A minibinder against an Rdx family protein, substitution by substitution

The starting design was an 87-residue minibinder that laid its fourth strand alongside a strand of its target, an Rdx family protein, and rested its second helix against a target helix. All structures and changes in binding described here came from computer prediction, with no laboratory measurement.

The target sequence: MKIEIEYCVPCGYLPRATEAQTRLLEEFGNRLEAVALKTGRKGVFTFRADGEVIYEKPDVFDIEKIVAEVRSRLPEEPGVQPEGRDLLMGKKH

The starting design: DDDDDVTIIIEIARVDDDTLFLEIIIRRSDGTIKTNTFTGTAKELKKFARKVLKEFKKVSKDALELVLKLITLMVKLGVKAVTIELG

Structure prediction before any mutation:
Amino acid sequence: MKIEIEYCVPCGYLPRATEAQTRLLEEFGNRLEAVALKTGRKGVFTFRADGEVIYEKPDVFDIEKIVAEVRSRLPEEPGVQPEGRDLLMGKKH
Amino acid sequence: DDDDDVTIIIEIARVDDDTLFLEIIIRRSDGTIKTNTFTGTAKELKKFARKVLKEFKKVSKDALELVLKLITLMVKLGVKAVTIELG
């Protein structure tokens, strides 16, 4: 899963965007393939999971709701049988 | 000499358990593009990132510290890729 956070540069969203990026990395770690901050046009503040919008203005910003939405889109944790999925991307080879 | 109108793209990717790749792309309004790359440990990447990024006014002290923290998190948490675009 790749997360994108698109933000308006002159709007002052960078601190909130960076806090959200950090929170998602700490919450999900290697279950995410990437978390990217991208600059966007005036007024934008949008979170996407694999290209699907999971938060955008004018919705009220709620990081816990965004975290919950990301969690609901992740598959169940494969901690029981990790070797059965050694074909996962990111392995050396 | 004044770098107020640059765009900075910071890409950090995991190469293996202890090795990261860092790319800092600096795009100036005159069309000049400079790319700085480094492959190494988290400690080495932090030193390199600090050296390159401290020269730009739009990179605040807080933004620099975030980049350094993200380098550490990538190793600790096994994160594959992070991008930060500052414009």

Binder residues A81, T83 and E85 made backbone hydrogen bonds along the target from E33 to L37. On the helical side, binder L66, K69 and L73 met target T18, T22 and E26, respectively. Binder V79 and V82 covered target L25, and binder L86 reached target L14. Each mutant was compared with the best design up to that point, called the parent sequence.

The mutant L66H/L77N was predicted to bind far more tightly than the starting design. At binder position 66, histidine kept the leucine's contact with target T18 and added a hydrogen bond to Q21. Residue 77 only grazed the target before and after. The new bond is a plausible reason for the gain, although the substitutions were not tested separately. Both were carried forward in the new parent sequence.

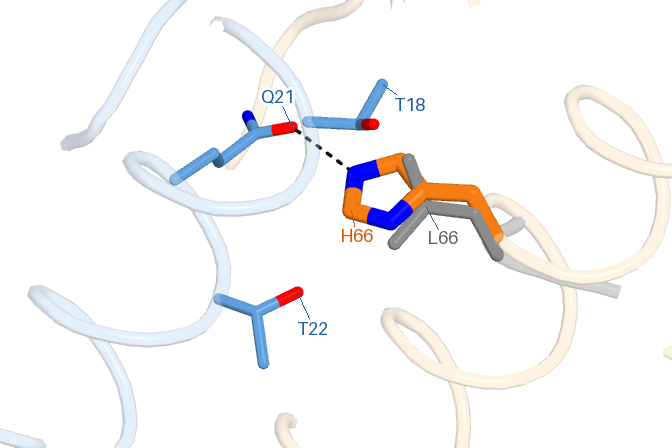
L66H near target T18, Q21 and T22, with the old side chain gray, the new one orange and target residues blue. In every panel, a dashed line is a polar contact in that particular model; only those that persist from model to model count as bonds in the text.

A81K weakened predicted binding. The alanine, on the binder's pairing strand, had rested against target A34 and made a backbone hydrogen bond with V35. Lysine kept neither contact, and neighboring binder K80 lost its hold on target N30 and E33. A long side chain seemed to fit poorly here.

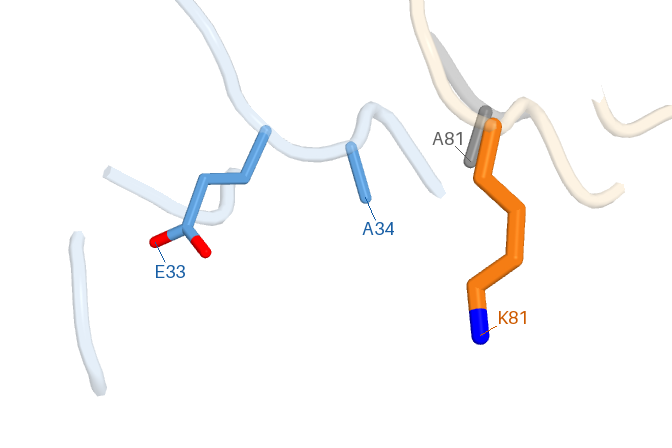
A81K beside target E33 and A34.

V79A/T83E was also predicted to bind more weakly. Shortening the binder's loop valine gave up target L25 and G29 for a contact with L32. On the strand, E83 kept the threonine's backbone bonds and added a salt bridge to target K38. The lost nonpolar cover may have outweighed that new charge pair.

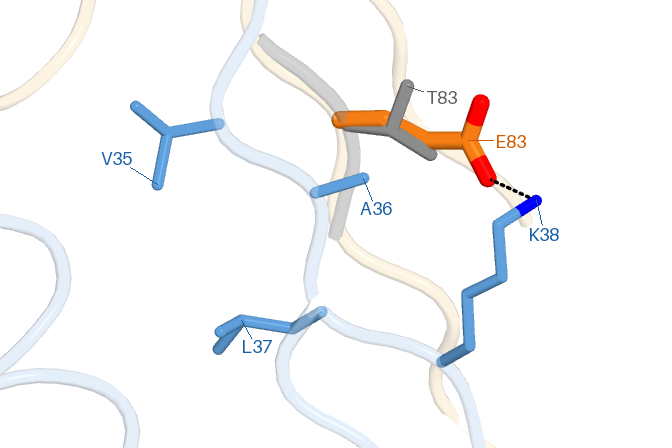
T83E with target V35, A36, L37 and K38.

With H66T, predicted binding became far weaker. Threonine still touched target T18, but the hydrogen bond to Q21 was gone. Though polar, it was probably too short to replace the histidine ring.

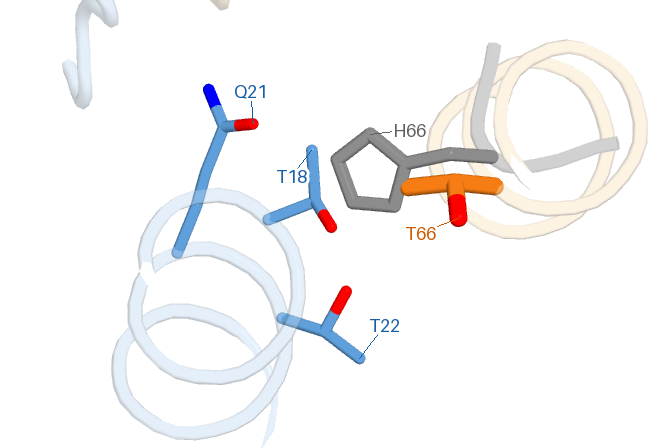
H66T facing target T18, Q21 and T22.

D5V was predicted to bind more tightly. Neither aspartate nor valine, in the binder's acidic N-terminal loop, made steady contact with the target, and the contacts did not explain the gain. The parent sequence became D5V/L66H/L77N.

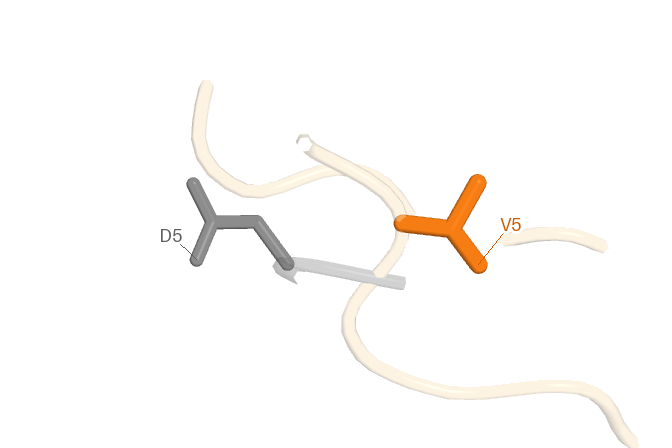
D5V, with the old binder overlaid on the new pose and no target residue close enough to draw.

For A81K/T83E, the prediction was much weaker binding. Binder E83 again formed a salt bridge with target K38, while K81 touched A34 but lacked the alanine's backbone bond to V35. Since A81K alone had been unfavorable, the lysine was the likelier cause.

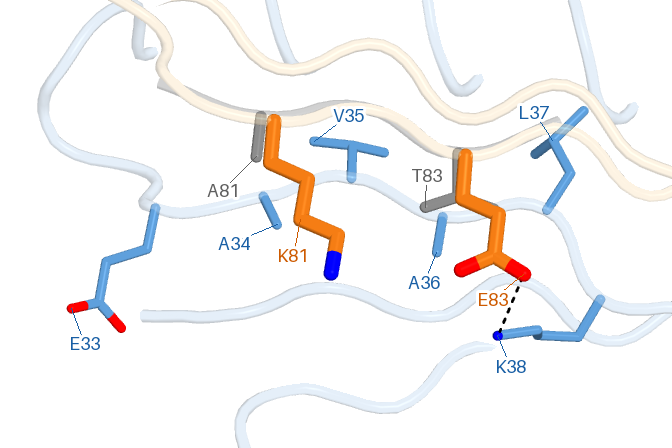
A81K/T83E along target E33 to K38.

K80M/L86F came out as a weaker predicted binder than the parent sequence. The loop lysine had lain against target N30 and E33, whereas methionine met Q81, E83, G84 and L87 in the target's C-terminal tail. Binder F86 touched target L14, as leucine had. The tail contacts may have been a poor trade, but neither substitution was tested alone.

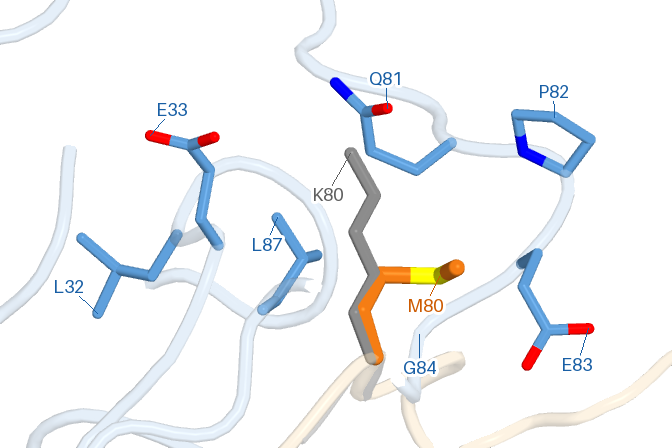
K80M, with the old binder overlaid on the new pose, among target L32, E33, Q81 to G84 and L87.

G78S/E85D left predicted binding about the same. Serine brought the binder's loop into closer contact with target N30. On the strand, aspartate lost the glutamate's contact with target K38 but kept the hydrogen bonds to Y7, L37 and T39, suggesting that a shorter acid could serve. The parent sequence was retained.

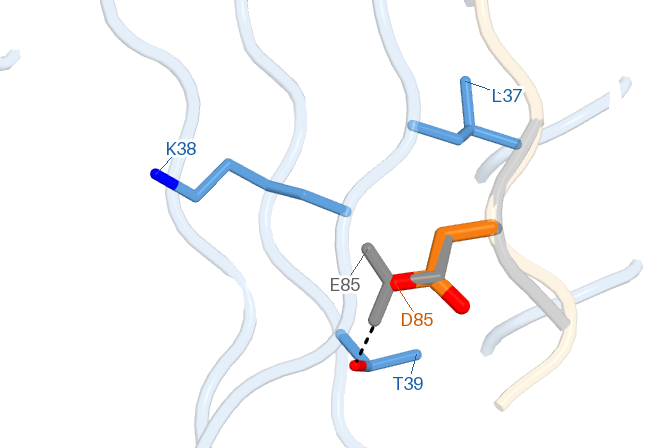
E85D next to target L37, K38 and T39.

L73F was predicted to bind far more weakly. On the binder's helix, phenylalanine kept the leucine's contact with target E26 and also reached T22. However, binder K69, V79 and A81 lost their contacts with target T22, G29 and A34, respectively. The bulkier ring may have pushed the two surfaces out of alignment.

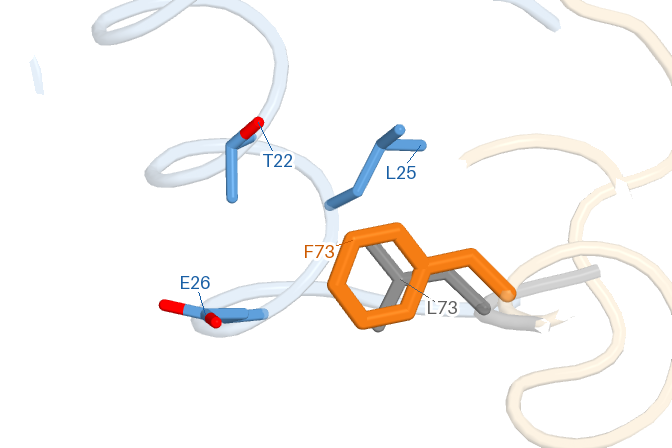
L73F opposite target T22, L25 and E26.

Predicted binding was likewise much weaker for L70F/A81N. Where the binder's helical leucine had touched target Q21, phenylalanine also reached T22 and L25. Binder N81 kept the alanine's contacts and added a backbone bond to target E33, while binder K80 slipped off that residue. Crowding from either larger side chain was possible, but the contacts gave no clear explanation.

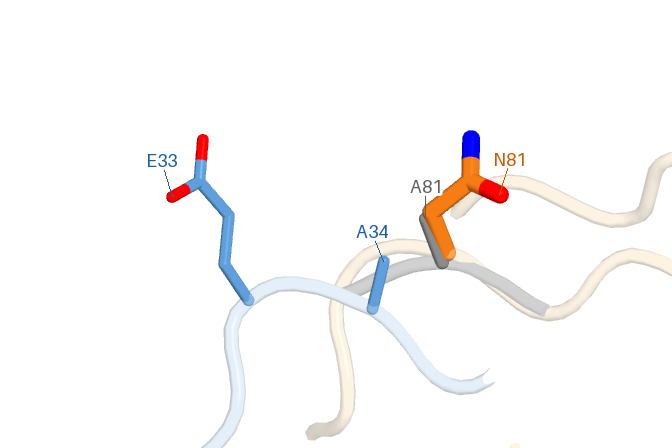
A81N beside target E33 and A34.

H66F gave weaker predicted binding. Phenylalanine lay against target T18 and Q21 but could not make the histidine's hydrogen bond, and binder K69 and L70 lost their contacts with the target helix. A ring alone was apparently not enough.

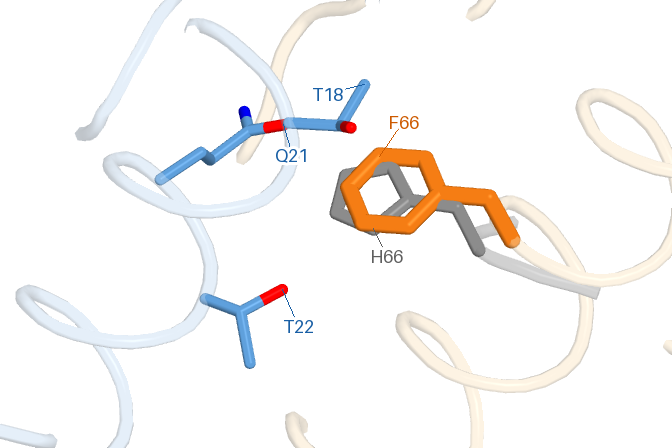
H66F facing target T18, Q21 and T22.

T83E by itself was predicted to bind about as tightly as the parent sequence, and it was not kept. Glutamate preserved the threonine's backbone bonds and its contact with target A36, this time without a salt bridge. That tolerance pointed to V79A and A81K as the main liabilities in the earlier pairs.

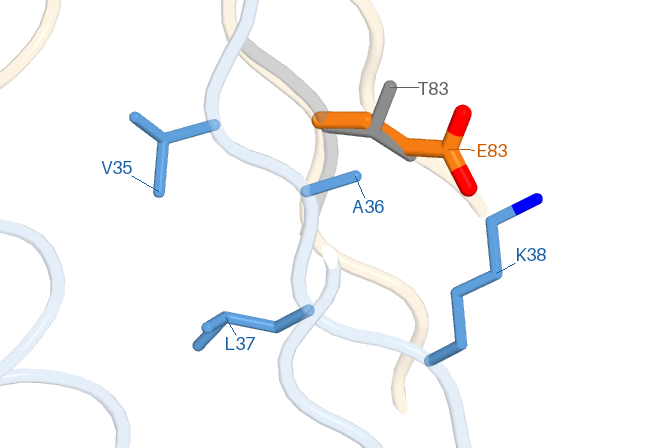
T83E alone, with target V35, A36, L37 and K38.

K54S made no appreciable difference to predicted binding and was set aside. This position, on the binder's first helix, had no steady target contact as either lysine or serine.

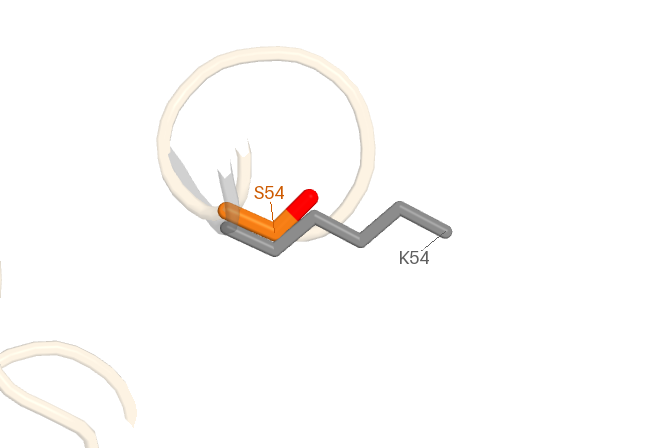
K54S, with no target residue close enough to draw.

H66Y/I84V roughly matched the parent sequence in predicted binding and did not replace it. Like histidine, tyrosine lay against target T18 and hydrogen-bonded to Q21, and it also bonded to the T18 backbone. Binder residue 84 only brushed target Q21 and L37 in either form. Together with the leucine, threonine and phenylalanine results, this suggested that position 66 suited a ring with a polar group able to reach Q21.

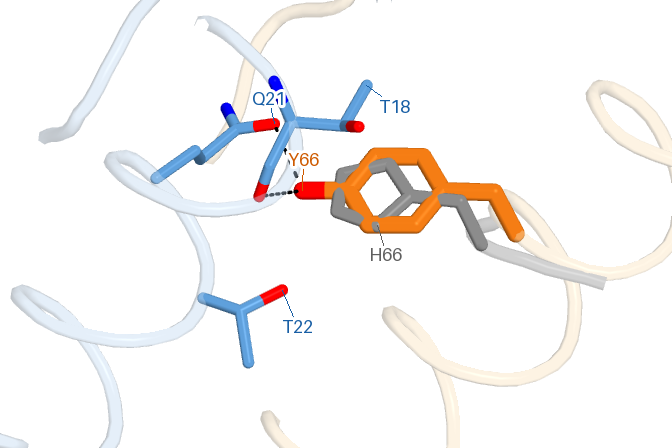
H66Y facing target T18, Q21 and T22.

V82N/E85A was predicted to bind much more weakly. Binder residue 82 left target L25 and hydrogen-bonded to the V35 backbone, while binder A81 lost its own bond there. Alanine at 85 kept its backbone bonds but lost the glutamate's hydrogen bond to target T39. Either the uncovered leucine or the disturbed hydrogen bonding could have been responsible.

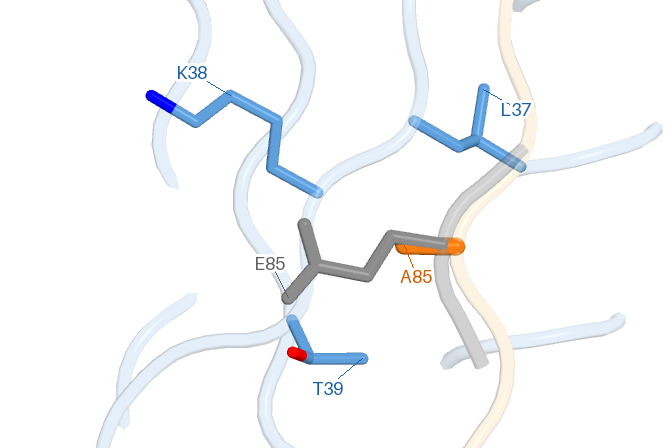
E85A, with the old binder overlaid on the new pose, near target L37, K38 and T39.

L70K/V79A also weakened predicted binding greatly. Replacing the binder's helical leucine with lysine added hydrogen bonds to target T18, Q21 and T22, but binder H66 lost its bond to Q21. Binder A79 again gave up the valine's firm contact with target L25 and G29. Competition for Q21 and poorer nonpolar packing may both have contributed.

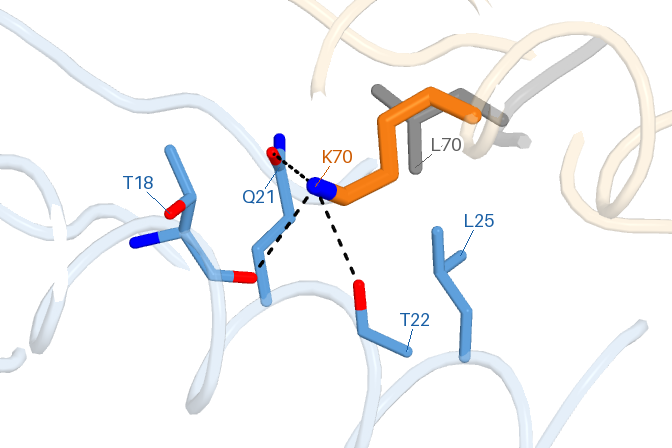
L70K among target T18, Q21, T22 and L25.

The best design overall was D5V/L66H/L77N, which had a confidently modelled interface and was predicted to bind far more tightly than the starting design.

Its sequence: DDDDVVTIIIEIARVDDDTLFLEIIIRRSDGTIKTNTFTGTAKELKKFARKVLKEFKKVSKDALEHVLKLITLMVKNGVKAVTIELG

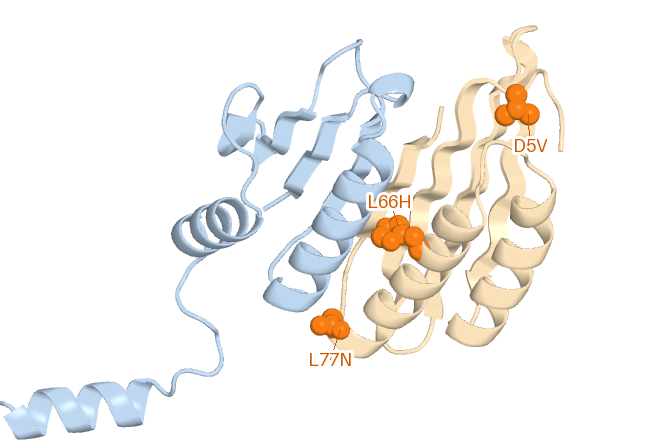
The final complex, with the target pale blue, the binder pale orange and side chains that differ from the start as orange spheres.

For this target, the predictions favored a binder strand paired with target V35 and L37 through positions 81 to 85, with a small alanine at 81 and an acid at 85 to reach target T39. On the binder's helix, they favored a hydrogen-bonding ring at 66 for target Q21, either histidine or perhaps tyrosine, and leucines at 70 and 73. Valines at binder positions 79 and 82 appeared to suit target L25, although evidence for these, and for 70 and 85, came only from paired substitutions. Valine was also preferred to aspartate at binder position 5, for no evident reason.

The predictions argued against lysine at binder position 81, phenylalanine at 73 and losing the hydrogen bond from 66. Extra contacts or salt bridges were no guarantee of tighter predicted binding, particularly when they came at the expense of the strand pairing or the cover over target L25.